# Antibody Fv design against UPF0235 protein KDB86_05025

Target, UPF0235 protein KDB86_05025 from Actinomycetota: MRFTIRVKPRSKRPFVGGSWGQDTLIVSVAAPAVDGKANAAVVAALSEALNVTLRQVHIVAGHRVRIKLIEVLDPPADLAARISELLVAAR

Starting Fv, numbered sequentially along each chain: VH: DVQLVESGGGLVQPGGSRKLSCAASGFTFSSYFMHWVRQAPEKGLEWVAYITIILGVKYYADTVKGRFTISRDNPKNTLFLQMTSLRSEDTAMYYCARNKISKDVFTLAMGVWGAGTTVTVSS VL: DIQLTQSPASLAVSLGQRVTISCRASESNTEFEYSNLQWYQQKPGQPPKLLIYAASNLESGVPARFSGSGSGTDFSLNIHPVEEDDIAMYFCQQGTFSSITFGGGTKLEIK

Structure prediction before any mutation:
């Protein structure tokens, strides 16, 4: 299952919620946005927010930029519903 | 082999309707954004619509908004374009296209194209 | 919507020369914070073929004599050296999440 995210770097605390446009999930992380340093933090934040393992979460596109395509392997049946809830979640 | 095959084109009168299909094979169809692009005879390319993956959000060019509906049937590996209230300016070759996946950047580039199907709107 | 203006509309060059095709956007695409601008080649009777994505990234299998450059509102496709196989139409394309537009195209011919 694949979806787009937009990374907000250099945030005080990790947070997954809100949307950029209609279909892009906002992922806030403390790490800087460059050279893969944010990528590990993004995977960790998504693993926790989606209640999936780190091994299930992959960045498929956009490794070097804030807009990324994410894949969750072996997705739980409620994953799409969970992502839809997060897209409308306010801080 | 990755392949996209459009069908459903033909002659239609102004004000008429037509549903185009695009059969996909050789890849996981449900994992890709999909586009329709058209090209009038001896003219340039015009993007028509695309559809996303998770929510199936649909985006349209202003020229077709309210008249065309993009949809997908993931179990059948098929993309659709339902066209209504057709006008002579809708006469074109209609292409199905798959959004590119690139590791470094996300784009709305179209990396795989079908051969197209022609819709002719004529009285 | 961001309109794209290509220039020239057509040109004819000799084999081995350099070609520069311009694509000018009516405004910067700030939604992606990078250039979401593509270049396509279309030969007669064929669908378009992706050459360049994100302004300067060469698509796999495309010859290195093709290159893209530019940012903001001004972009270029360069072909050097021009070969007979390059006779085609060339289109630029940009995308935001809600709107995708193509340039009007440039016809390349060999003298």

All structures and binding effects here are model predictions, and experiments might show otherwise.

Mutant 1. After heavy Lys103 to Arg and heavy Asp104 to Ala, the binder likely binds tighter. Both CDR-H3 positions keep their backbone hydrogen bonds to the target's Gly62–Arg64 loop, though Ala104 stops packing against Arg64. Elsewhere, heavy Ser31 and Ile53 gain contacts with target Arg2. Neither substitution can be credited alone, and both enter the current lead.

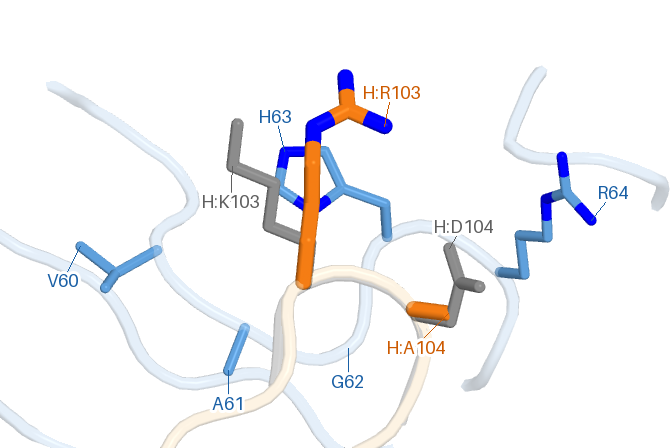
Heavy Lys103 to Arg and Asp104 to Ala beside target Gly62–Arg64, with old side chains gray, new ones orange and target residues blue. These views use one predicted model apiece and draw its polar contacts as dashes; the text counts only contacts that most of the models share.

Mutant 2. Checked in silico, heavy Ser31 to Asp with light Glu33 to Asp and light Phe97 to Glu looks like a major downgrade. No reliable pose emerges. The original residues touch target Arg2, Arg66 and the Trp20/Ile67 pair, respectively. Putting a charge against that hydrophobic pair is the likeliest cost.

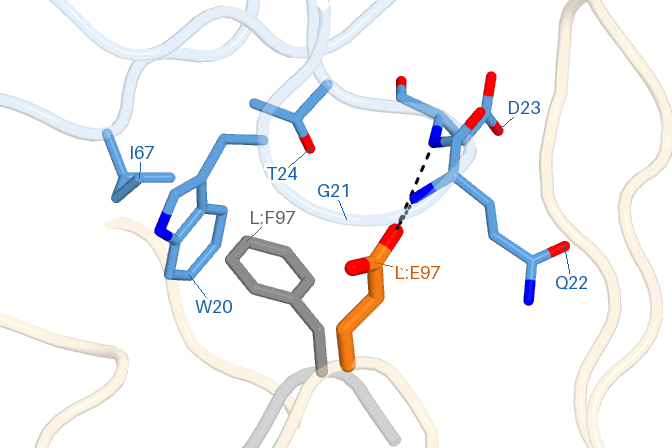
Light Phe97 to Glu near target Trp20 and Ile67.

Mutant 3. If heavy Ile54 to Phe and light Glu33 to Asp are engineered in, the target is predicted to find the binder a much tighter partner. In CDR-H2, Phe54 keeps target Ala80 and Ile83 and trades Met1 for Phe3 and Leu87, spanning a hydrophobic patch between strand and helix. Asp33 preserves the salt bridge to target Arg66, so the ring is the more plausible source of the gain. Both are carried forward.

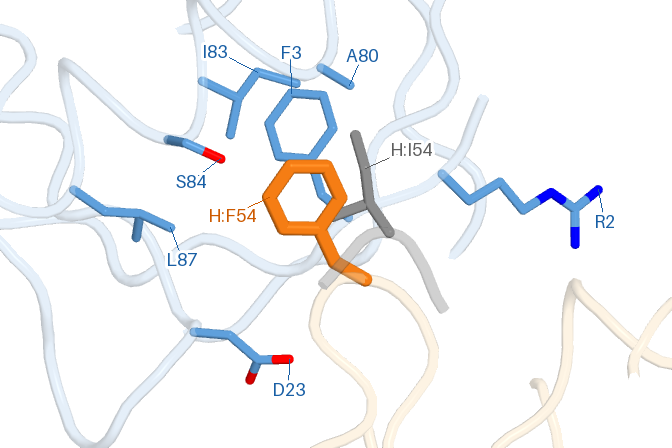
Heavy Ile54 to Phe among target Phe3, Ala80, Ile83 and Leu87.

Mutant 4. The binder with heavy Ser31 to Asp, heavy Ala104 to Asn and light Phe32 to Tyr is a stronger predicted hit than the current lead. Asp31 adds a salt bridge to target Arg2, despite lying near target Glu71. Asn104 holds target Arg64 but loses the backbone bond to His63, while Tyr32 still rests on target Ile67. All three are kept. With Asp31 and light Asp33 both accommodated, suspicion for mutant 2 falls further on light Glu97.

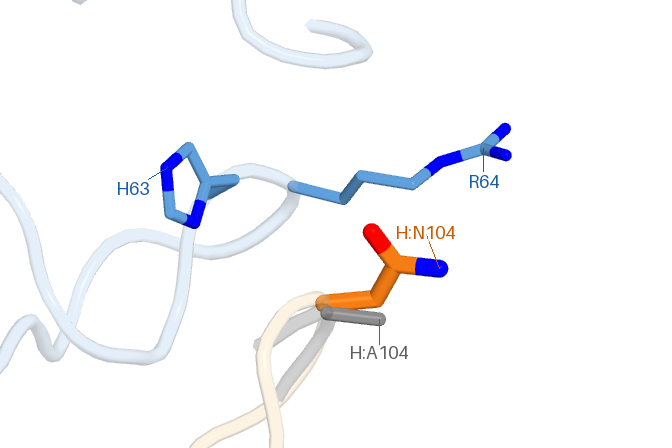
Heavy Ala104 to Asn beside target His63 and Arg64.

Mutant 5. The binder is altered by heavy Asn104 to His, heavy Phe106 to Thr and light Tyr34 to Glu, and its modelled grip stays about the same. His104 adds hydrogen bonds to target His63 and Arg64. Thr106 bonds to the backbone of target Ile67 and reaches Ala61 and Lys68, but Glu34 abandons target Val65. Gains and losses may cancel, and the current lead stands.

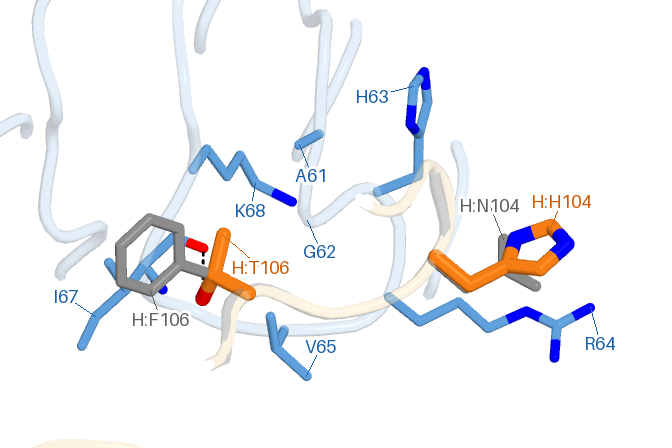
Heavy Phe106 to Thr and Asn104 to His along target Ala61–Lys68.

Mutant 6. After heavy Ile53 to Tyr and heavy Arg103 to Thr, the binder likely binds far more loosely. In the current lead, Ile53 lies against target Arg2, and Arg103 engages target Gly62 and His63. The mutant has no dependable pose, so crowding by the ring cannot be separated from loss of the long side chain.

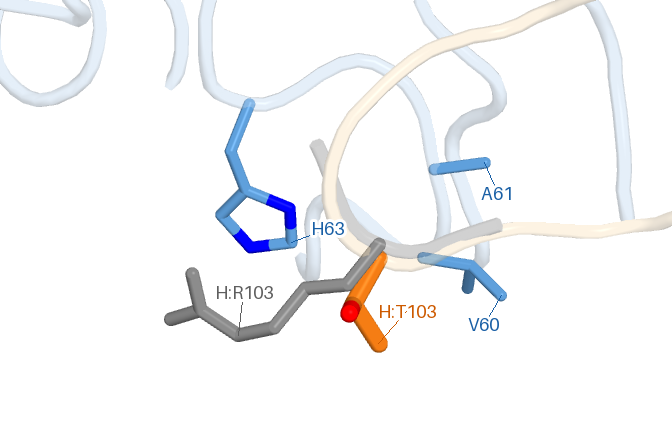
Heavy Arg103 to Thr, laid onto the current lead's pose, near target Val60, Ala61 and His63.

Mutant 7. Modelled together, heavy Leu55 to Tyr and heavy Phe106 to Arg look like a severe downgrade. Leu55 sits against target Asp23 and Leu87, and Phe106 covers target Ile67. The mutant cannot be placed with confidence. Tyrosine may fit poorly, and arginine may be unwelcome on a hydrophobic spot flanked by basic residues.

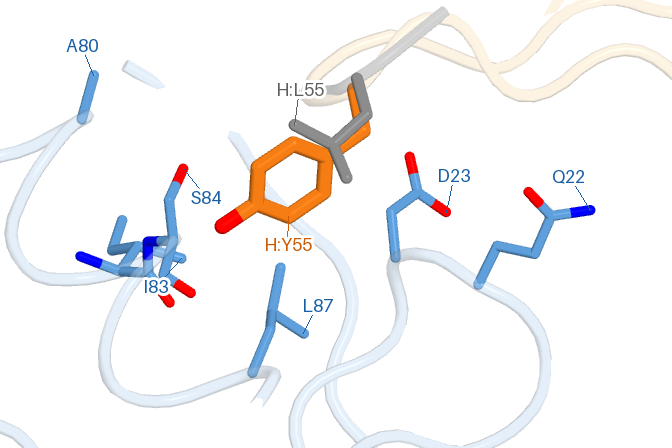
Heavy Leu55 to Tyr, laid onto the current lead's pose, near target Asp23 and Leu87.

Mutant 8. If heavy Tyr59 to Asp and heavy Ser102 to Gly are introduced, the target is expected to find a far looser partner. Tyr59 only grazes target Gly21 and Gln22, and Ser102 bonds to target Gly62 through its backbone. These contacts explain little, and no trustworthy pose results. Glycine might make CDR-H3 too flexible.

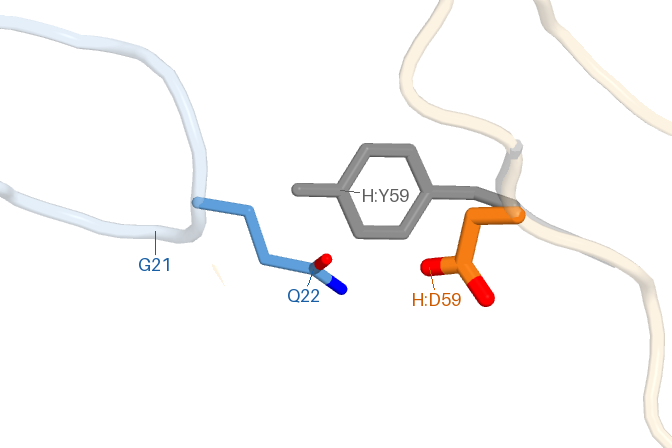
Heavy Tyr59 to Asp, laid onto the current lead's pose, near target Gly21 and Gln22.

Mutant 9. The binder with heavy Asn104 to Arg and light Asp33 to Tyr is a weaker predicted hit than the current lead. Arg104 keeps its backbone bond but brings positive charge close to target Arg64. Tyr33 touches target Arg66 and hydrogen-bonds to Arg6, yet forfeits the salt bridge. Both changes seem electrostatically ill suited to this basic surface.

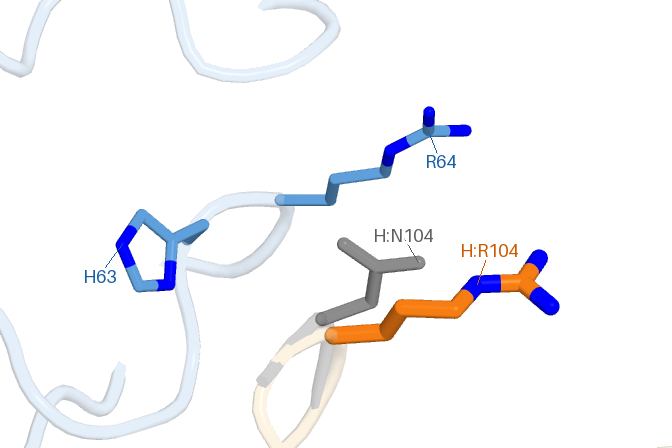
Heavy Asn104 to Arg beside target His63 and Arg64.

Mutant 10. The binder is altered by heavy Phe54 to Met and heavy Arg103 to Val, and its computed grip loosens greatly. Met54 regains target Met1 but loses Leu87, and heavy Leu55 loses its backbone bond to target Asp23. Val103 retains arginine's contacts. The visible damage is in CDR-H2, suggesting that a flexible chain replaces the ring poorly, though valine may contribute.

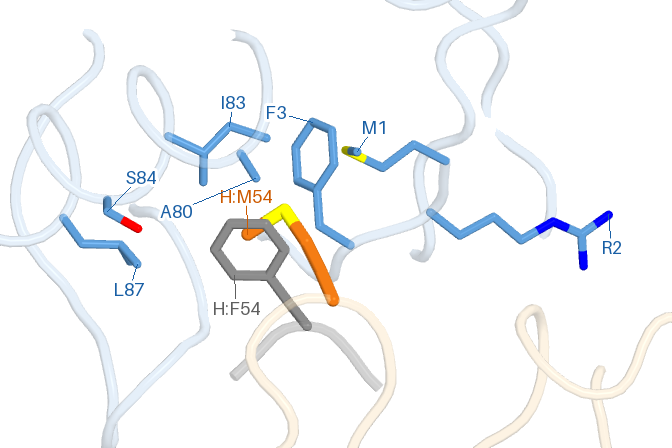
Heavy Phe54 to Met among target Met1, Phe3, Ala80, Ile83 and Leu87.

Mutant 11. After heavy Arg103 to Pro, light Asp33 to Ser and light Phe97 to Ser, the binder likely binds much more loosely. Pro103 keeps the backbone bonds but no longer packs against target His63. Ser33 gives up the salt bridge to target Arg66, and Ser97 retains target Trp20 but loses Gly21. Three contacts thin at once, and any could matter.

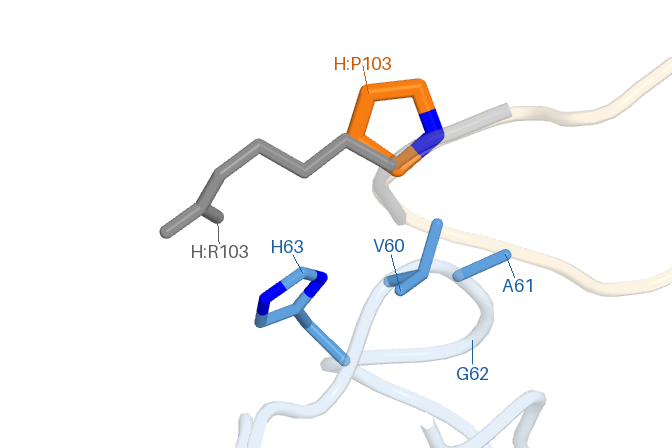
Heavy Arg103 to Pro beside target Gly62 and His63.

Mutant 12. Tested in silico, heavy Val105 to Lys with light Tyr34 to Ile looks like a downgrade. Both original residues pack against target Val65, whereas their replacements merely brush it. Uncovering this hydrophobic side chain probably outweighs a new bond from light Asp33 to the backbone of target Arg66.

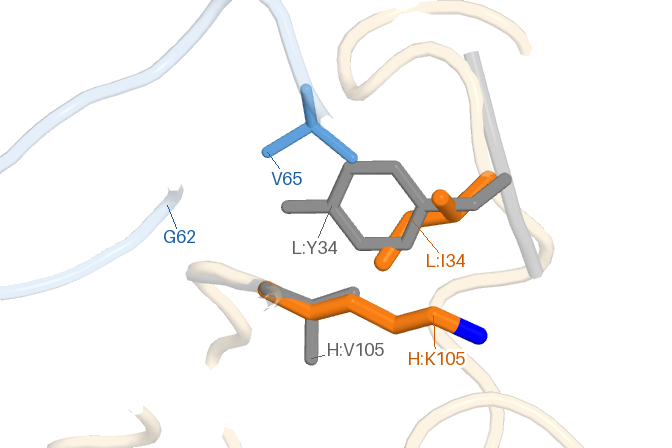
Heavy Val105 to Lys and light Tyr34 to Ile near target Gly62 and Val65.

Mutant 13. If heavy Leu55 to His and heavy Ser102 to Ile are built in, the target is predicted to find a much looser partner. His55 keeps target Asp23 but exchanges hydrophobic contact with Leu87 for packing and a hydrogen bond at Ser84. Ile102 preserves the backbone bond to target Gly62. The contacts hardly account for so large a drop, though branched isoleucine might strain the loop.

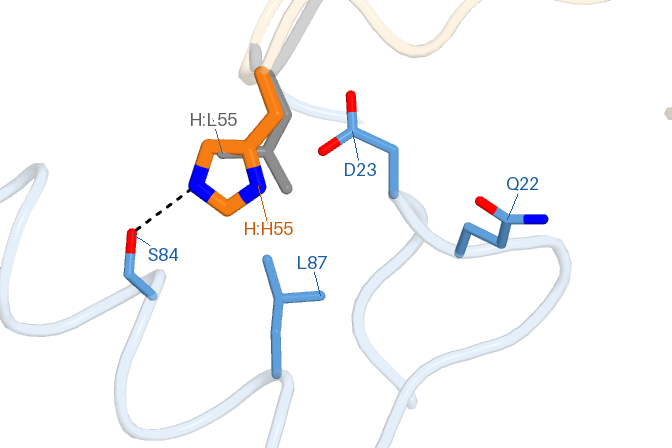
Heavy Leu55 to His near target Asp23, Ser84 and Leu87.

Mutant 14. The binder with heavy Ile101 to Tyr and heavy Phe106 to Lys is a far weaker predicted hit, with no credible pose. The original pair covers target Leu69 and Ile67. Since threonine is tolerated at 106 in mutant 5, positive charge seems a likelier problem there than losing the ring, although Tyr101 could also be responsible.

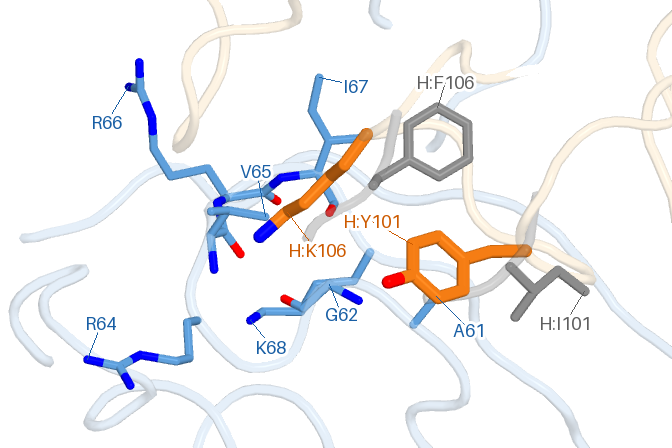
Heavy Phe106 to Lys and Ile101 to Tyr, laid onto the current lead's pose, near target Arg64–Lys68.

Mutant 15. The binder is altered by heavy Ile101 to Asn and heavy Asn104 to Gln, and its modelled grip slackens sharply. Asn101 still touches target Leu69, while Gln104 holds target Arg64 and restores the backbone bond to His63. No lost contact explains this, but burying a polar amide against leucine could be costly.

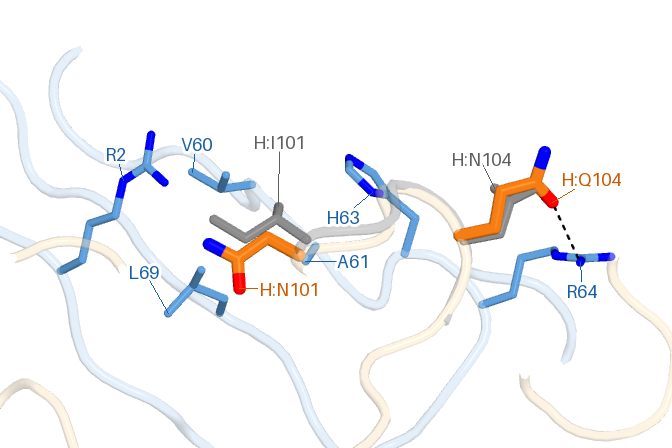
Heavy Asn104 to Gln and Ile101 to Asn near target His63, Arg64 and Leu69.

The best design is mutant 4, with a confidently modelled interface and far better predicted binding than the start. It carries heavy Asp31, Phe54, Arg103 and Asn104, and light Tyr32 and Asp33.

Final sequence: VH: DVQLVESGGGLVQPGGSRKLSCAASGFTFSDYFMHWVRQAPEKGLEWVAYITIFLGVKYYADTVKGRFTISRDNPKNTLFLQMTSLRSEDTAMYYCARNKISRNVFTLAMGVWGAGTTVTVSS VL: DIQLTQSPASLAVSLGQRVTISCRASESNTEYDYSNLQWYQQKPGQPPKLLIYAASNLESGVPARFSGSGSGTDFSLNIHPVEEDDIAMYFCQQGTFSSITFGGGTKLEIK

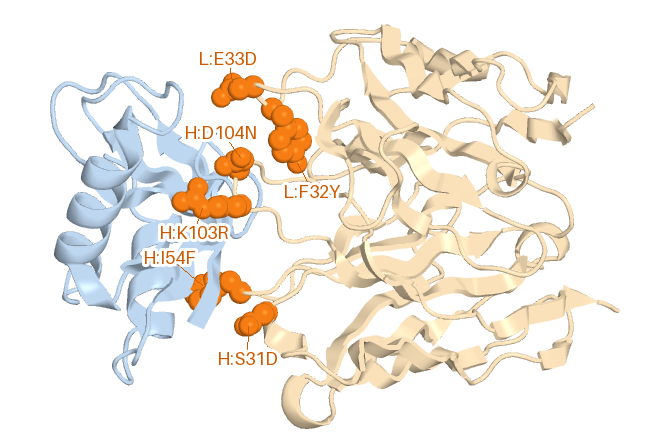
The final complex, with the target pale blue, the binder pale orange and side chains that differ from the start as orange spheres.

Every mutant combines substitutions, so preferences at single positions remain inferences. The predictions favor an aromatic ring at heavy 54 against target Phe3, Ala80, Ile83 and Leu87, with leucine beside it at heavy 55. They favor CDR-H3 backbone pairing with target Gly62–Arg64, using serine at heavy 102, arginine at 103 and a neutral residue such as asparagine at 104. Nonpolar cover comes from heavy Ile101 on target Leu69, heavy Val105 and light Tyr34 on target Val65, heavy Phe106 and light Tyr32 on target Ile67, and light Phe97 on target Trp20. Acidic side chains at heavy 31 and light 33 suit target Arg2 and Arg66. The predictions argue against positive charge at heavy 104–106, shortening heavy 103, dropping the acid at light 33, and polar replacements at heavy 101 or light 97.